# Design review: a minibinder against a gammaproteobacterial dehydratase

The target is a dehydratase from Gammaproteobacteria.

Target sequence: MLDTQRDTPADYSDALYRVYFEVGEWQQIALGAISAFLLERSRDHPAFHFDPASVQRVDHGYALDLPMQLIPEVVRALAERNVAVYQVVRRGRV

Starting binder: NKKVKKALKKVRKIILILQILANTVYTIIGSLQELYKKLKKKAKKKGDKKKAKKLKKIIDKLIDIFIELQDLLQEYYDLEEELEEEINN

All structures and outcomes here come from computation, and none has been measured experimentally.

## The central face and its flanking arginines

Round 1 mutates binder tyrosine 26 to glutamine, phenylalanine 66 to tyrosine and isoleucine 67 to glutamine. Tyr26, on helix 1, lies against target Ser35, Leu39 and Pro52, hydrogen bonding to Ser35 and the Pro52 backbone. On helix 2, Phe66 covers target Ser35, Ala36 and Leu39, while Ile67 meets Glu40.

Summary for these mutations: a predicted setback. Gln26 keeps the bond to target Ser35 but loses Leu39 and the backbone bond, Tyr66 keeps its neighbours, and Gln67 shifts to target Ala36. Added polarity may suit this largely nonpolar patch poorly. The starting design remains the template, the best design so far on which each round builds.

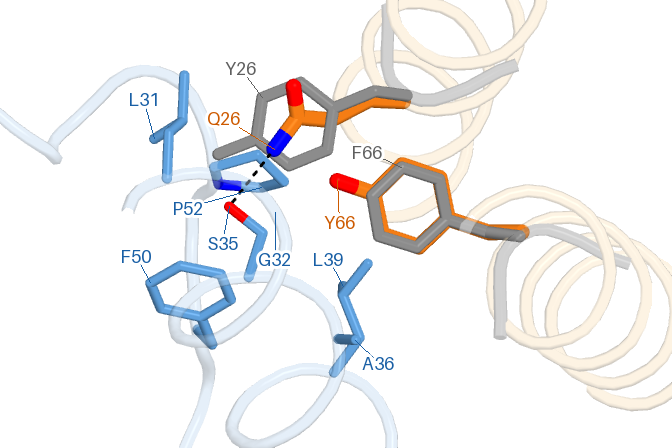
Phenylalanine 66 to tyrosine and tyrosine 26 to glutamine near target Ser35, Leu39 and Pro52, with old side chains gray, new ones orange and target residues blue. Here and below, any dashes link polar atoms that lie close in one sampled model; the text follows the consensus of the predictions, so the two can differ.

Round 2 changes only binder tyrosine 26 to leucine, replacing the ring beside target Ser35, Leu39 and Pro52. Leucine versus the template: stronger predicted binding. Leu26 still rests against Ser35 and Pro52 without hydrogen bonds, and binder Asp60 gains a backbone hydrogen bond with target Arg43. A compact hydrophobic group may fit here without the cost of burying a polar one. Leu26 joins the template.

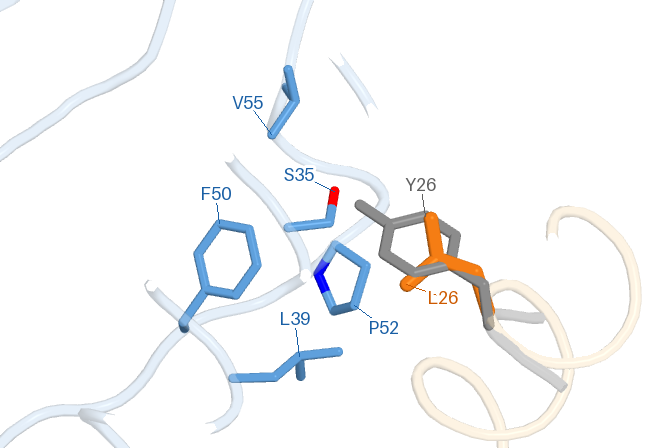
Tyrosine 26 to leucine beside target Ser35, Leu39 and Pro52.

Round 3 mutates binder glutamine 33 to asparagine, aspartate 60 to tryptophan and glutamine 70 to histidine. Gln33 grazes target Leu39 and the Phe50–Pro52 loop, Asp60 engages target Arg43, and Gln70 sits over target Gly32 with a backbone hydrogen bond to Arg81.

The combination is likely, relative to the template, highly detrimental to binding and is dropped. The binder cannot be placed reliably, so its contacts offer no explanation. Losing a negative charge beside Arg43 is one possible cause.

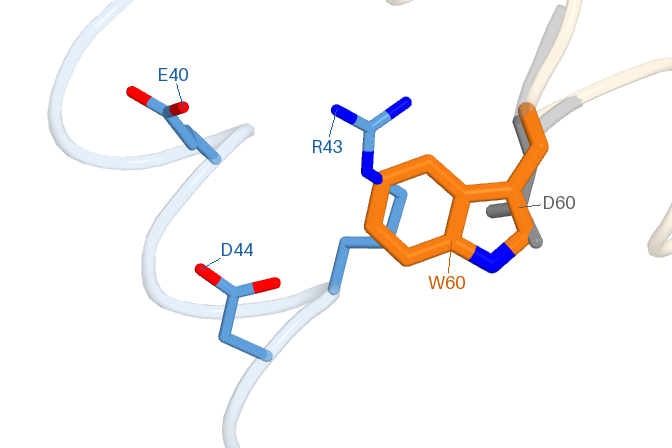
Aspartate 60 to tryptophan, overlaid on the template's pose, near target Glu40, Arg43 and Asp44.

## The Trp26 loop and the adjoining target helix

Round 4 shortens binder glutamine 19 to asparagine and glutamate 80 to aspartate. Gln19, on helix 1, leans on target Gln28, while Glu80, on helix 2, has no lasting partner. Following these mutations, the complex shows improved predicted binding. Asn19 only brushes target Gln27 and Gln28, while Asp80 settles against target Trp26. That new contact may explain the gain, though the pair does not separate the two effects. Both carry forward.

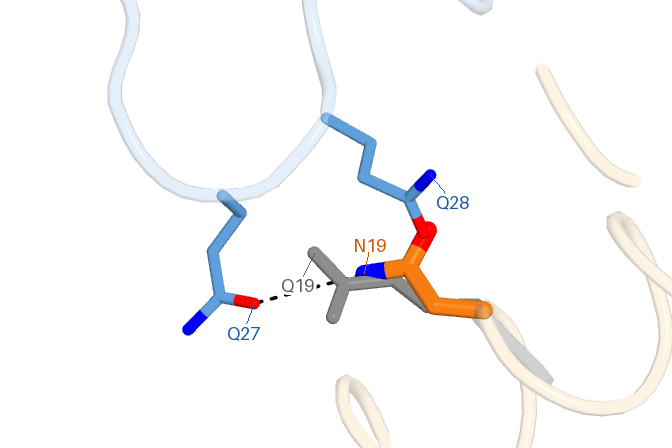
Glutamine 19 to asparagine beside target Gln27 and Gln28.

Round 5 changes binder tyrosine 77 to leucine on helix 2, where the ring spans target Trp26, Gln27 and Ile29. In this model, the mutation appears to leave the binder worse at binding the target. Leu77 keeps Trp26 and Ile29 but loses Gln27, although binder Leu73 now reaches target Ile29. The broader aromatic side chain probably covers this loop better, and Tyr77 stays.

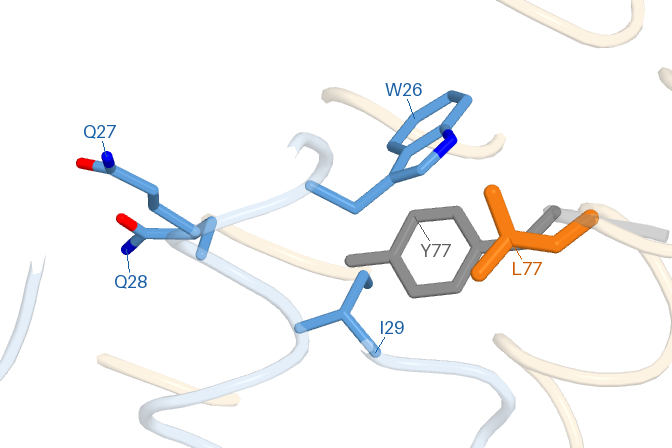
Tyrosine 77 to leucine against target Trp26, Gln27 and Ile29.

Round 6 changes binder isoleucine 67 to leucine, at the contact with target Glu40. Predicted effect on the binder's hold: about the same. Leu67 touches target Ala36 as well as Glu40, and binder Asn19 and Tyr77 gain hydrogen bonds to the target Gln27 backbone. The added contacts bring no clear benefit, and either aliphatic side chain seems adequate. The template keeps Ile67.

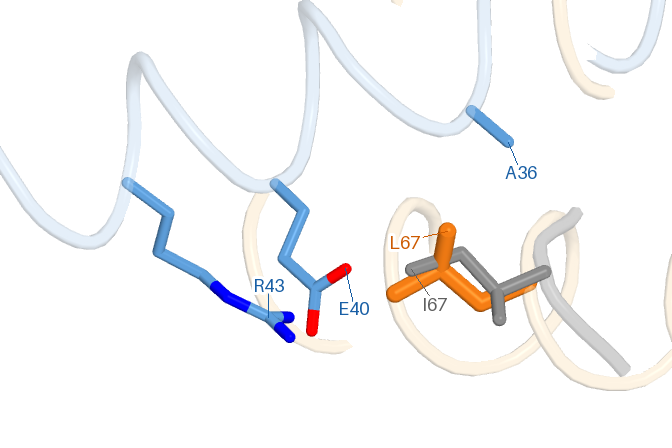
Isoleucine 67 to leucine near target Ala36, Glu40 and Arg43.

Round 7 mutates binder glutamine 33 to histidine, glutamine 70 to phenylalanine and aspartate 80 to glutamate. On the target, Gln33 skims Leu39 and the Pro52 loop, Gln70 meets Gly32 and Arg81, and Asp80 touches Trp26.

Summary for this set: a large predicted setback, so it is discarded. No dependable binding arrangement emerges. As in round 3, a ring at position 70 may crowd the target helix at Gly32, but both rounds also alter position 33.

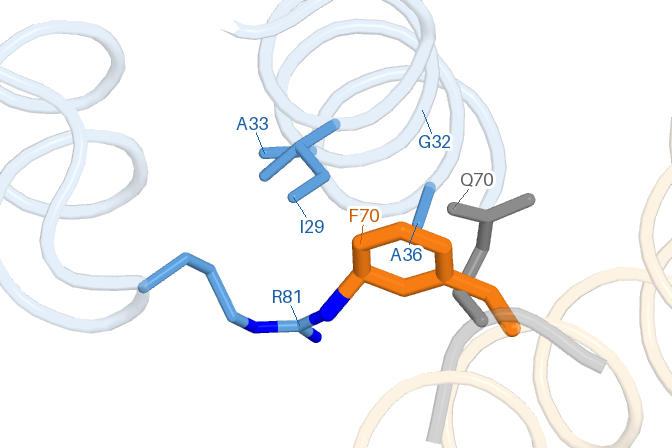
Glutamine 70 to phenylalanine near target Gly32, Ala36 and Arg81.

Round 8 mutates binder asparagine 23 to aspartate, glutamine 33 to serine and phenylalanine 66 to leucine. Asn23, on helix 1, hydrogen bonds to target Gln28, Gln33 borders the target's Pro52 loop, and Phe66 covers target Ser35, Ala36 and Leu39.

This variant versus the template: far weaker in prediction, and not kept. Its position on the target is uncertain. A smaller central side chain or a new charge beside Gln28 could be responsible, as could the loss of Gln33, which is shared with rounds 3 and 7.

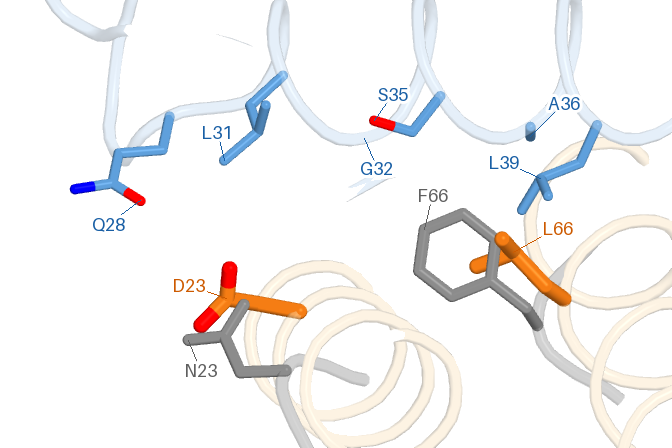
Phenylalanine 66 to leucine and asparagine 23 to aspartate near target Gln28, Ser35 and Leu39.

Round 9 changes binder arginine 12 to glutamine and isoleucine 63 to leucine. Arg12, on helix 1, just reaches target Trp26, and Ile63, on helix 2, nestles against target Leu39 and Arg43.

The pair is likely, relative to the template, very harmful to binding and is set aside. Gln12 has no steady partner, while Leu63 keeps its neighbours and adds target Glu40. These modest contact changes do not explain so large a loss.

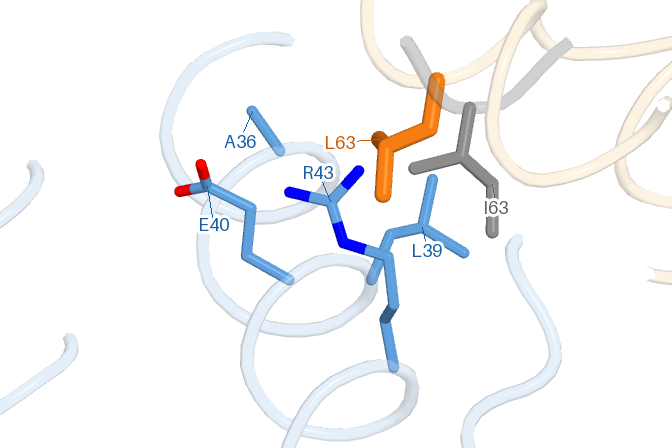
Isoleucine 63 to leucine beside target Leu39, Glu40 and Arg43.

Round 10 mutates binder asparagine 19 to histidine and isoleucine 67 to asparagine. Asn19 lightly touches target Gln27 and Gln28, and Ile67 lies along target Glu40. Following these mutations, the modelled complex shows greatly impaired binding, and the template stands.

His19 hydrogen bonds to the target Gln27 backbone and Asn67 to Glu40, while binder Tyr77 loses Gln27. The new bonds may not repay the cost of displacing water. Rounds 1 and 6 also fit a preference for a nonpolar residue at 67.

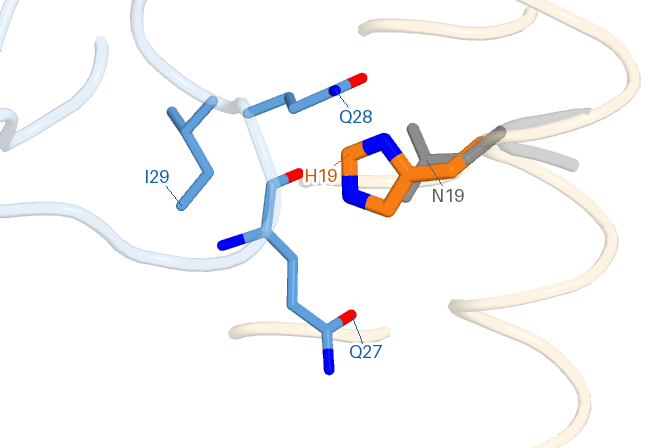
Asparagine 19 to histidine beside target Gln27, Gln28 and Ile29.

## The Asp51 and Trp26 edges

Round 11 changes binder glycine 30 to serine, lysine 37 to arginine and leucine 55 to valine. Gly30, on helix 1, grazes target Pro52, and the other two make no lasting target contact. In this model, the mutations appear to leave the binder better at binding the target.

Ser30 hydrogen bonds to target Asp51, and binder Gln33 now bonds to the target Phe50 backbone. Arg37 and Val55 still lack steady partners, so serine is the plausible contributor, though it is not tested alone. All three enter the template.

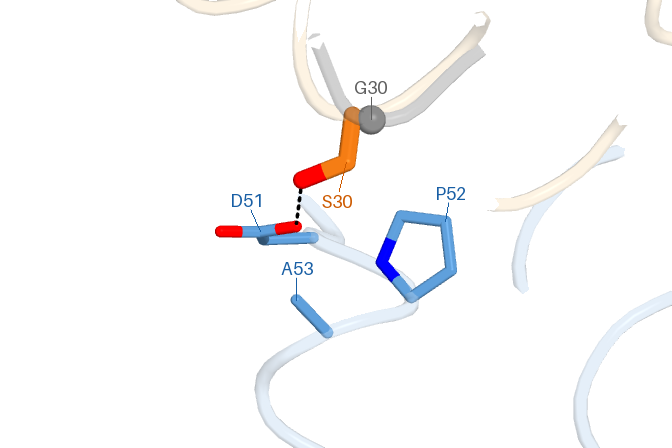
Glycine 30 to serine beside target Asp51, Pro52 and Ala53.

Round 12 changes binder isoleucine 15 to valine and isoleucine 29 to tyrosine, both on helix 1. The first contacts target Trp26 and Gln27, the second target Leu39 and Pro52. Expected effect on the binder's hold: looser, so neither is kept.

Val15 loses Trp26. Tyr29 keeps its partners, but binder Leu26 leaves target Ser35, and binder Ser30 and Gln33 lose their bonds to the loop. The larger ring may push the surfaces apart.

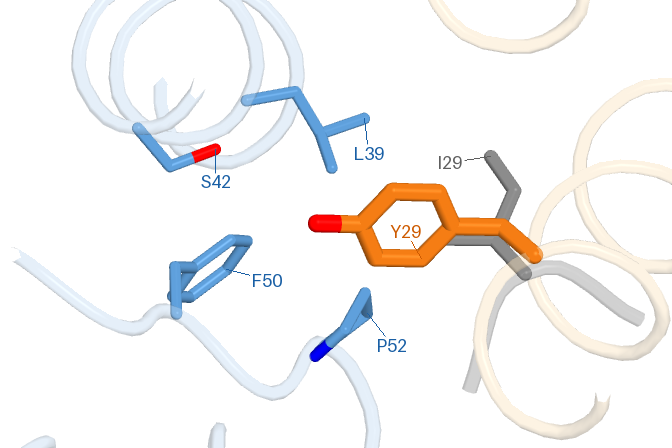
Isoleucine 29 to tyrosine near target Leu39, Phe50 and Pro52.

Round 13 mutates binder aspartate 80 to tryptophan, at the contact with target Trp26. Summary for this mutation: a computed setback, and Asp80 stays. Trp80 still meets Trp26, so the contacts leave the loss unexplained. Extra aromatic bulk seems to be no advantage here.

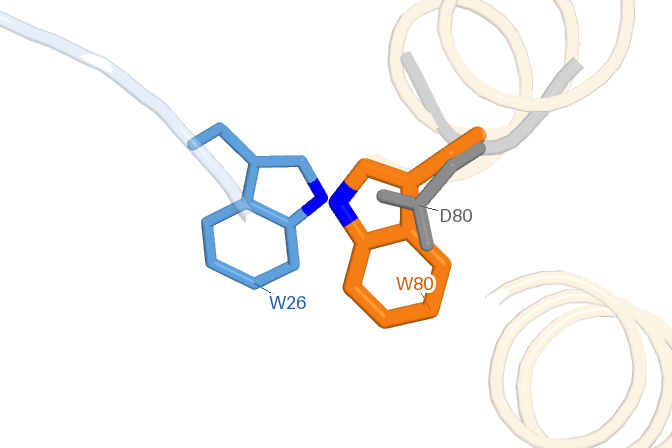
Aspartate 80 to tryptophan beside target Trp26.

Round 14 changes binder isoleucine 15 to leucine and isoleucine 29 to threonine, which in the template meet target Trp26 and Gln27, and Leu39 and Pro52, respectively. This pair versus the template: far weaker predicted binding, so both isoleucines remain.

Leu15 loses steady contact and Thr29 only skims Leu39. Binder Ser30 gains target Pro52, but binder Tyr77 loses Gln27 and Asp80 loses Trp26. Poorer hydrophobic fit at both edges probably contributes.

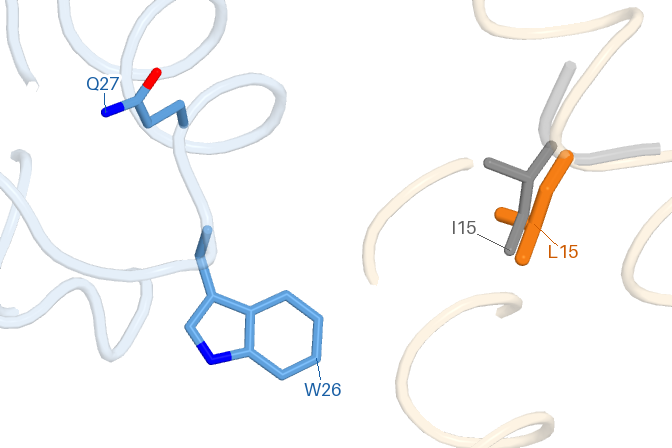
Isoleucine 15 to leucine near target Trp26 and Gln27.

Round 15 mutates binder aspartate 80 to threonine, again opposite target Trp26. The mutation is likely, relative to the template, detrimental to binding and is not adopted. Thr80 has no stable contact, binder Ile15 loses target Trp26 and Gln27, and binder Tyr77 loses Gln27. Aspartate may help seat this loop in a way that neither threonine nor tryptophan matches.

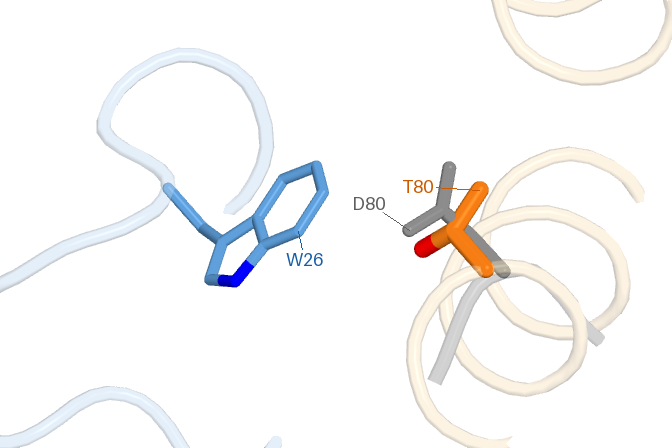
Aspartate 80 to threonine beside target Trp26.

Round 16 changes binder serine 30 to lysine and lysine 56 to alanine. Ser30 hydrogen bonds to target Asp51, and Lys56, on helix 2, brushes target Arg43. Following these mutations, the complex shows severely impaired predicted binding, and the template is retained.

Lys30 rests against target Ala53 without pairing with Asp51, and Ala56 has no steady partner. Binder Asp60 gains a salt bridge to Arg43. Lysine may be too long to replace serine's bond, despite its complementary charge.

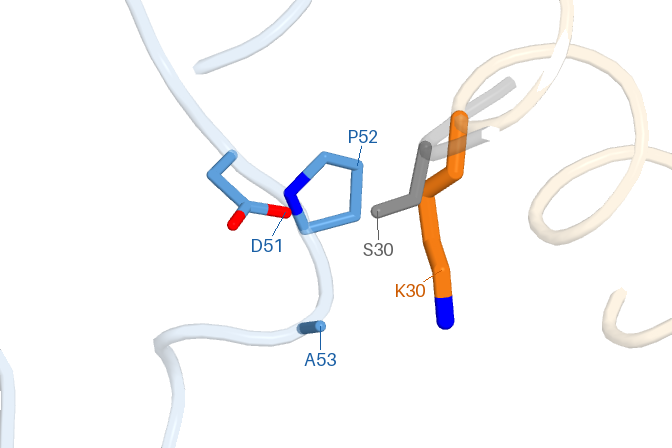
Serine 30 to lysine near target Asp51, Pro52 and Ala53.

## The whole interface

The best design is the template from round 11: NKKVKKALKKVRKIILILNILANTVLTIISSLQELYRKLKKKAKKKGDKKKAKKVKKIIDKLIDIFIELQDLLQEYYDLDEELEEEINN

It carries Asn19, Leu26, Ser30, Arg37, Val55 and Asp80, and is predicted to bind far better than the starting design, with a confidently modelled interface.

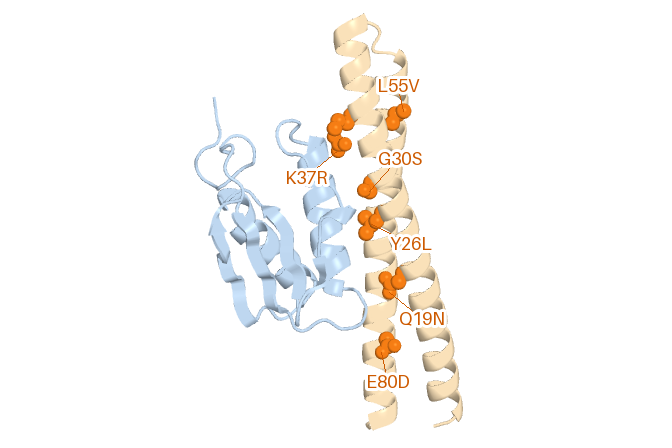
The final complex, with the target pale blue, the binder pale orange and side chains that differ from the start as orange spheres.

The predictions favor a hydrophobic centre over target Ser35, Ala36, Leu39, Glu40 and Pro52, built from binder Leu26, Ile29, Ile63, Phe66 and isoleucine or leucine at 67. At the target's Trp26 loop, they favor binder Ile15, an aromatic Tyr77 and a short, acidic Asp80.

Polar partners surround this centre. Binder Asn19 and Asn23 meet target Gln28, while Ser30 and Gln33 bond to target Asp51 and the Phe50 backbone. Binder Asp60 and Asp64 face target Arg43, and Gln70 and Asp71 face target Arg81, although the salt bridges from 64 and 71 are never varied.

Single mutations argue against leucine at binder position 77 and tryptophan or threonine at 80. Less certainly, because the mutations come in groups, the predictions favor keeping Gln33 and avoiding polar residues at 67, rings at 29, 60 and 70, and a long side chain at 30.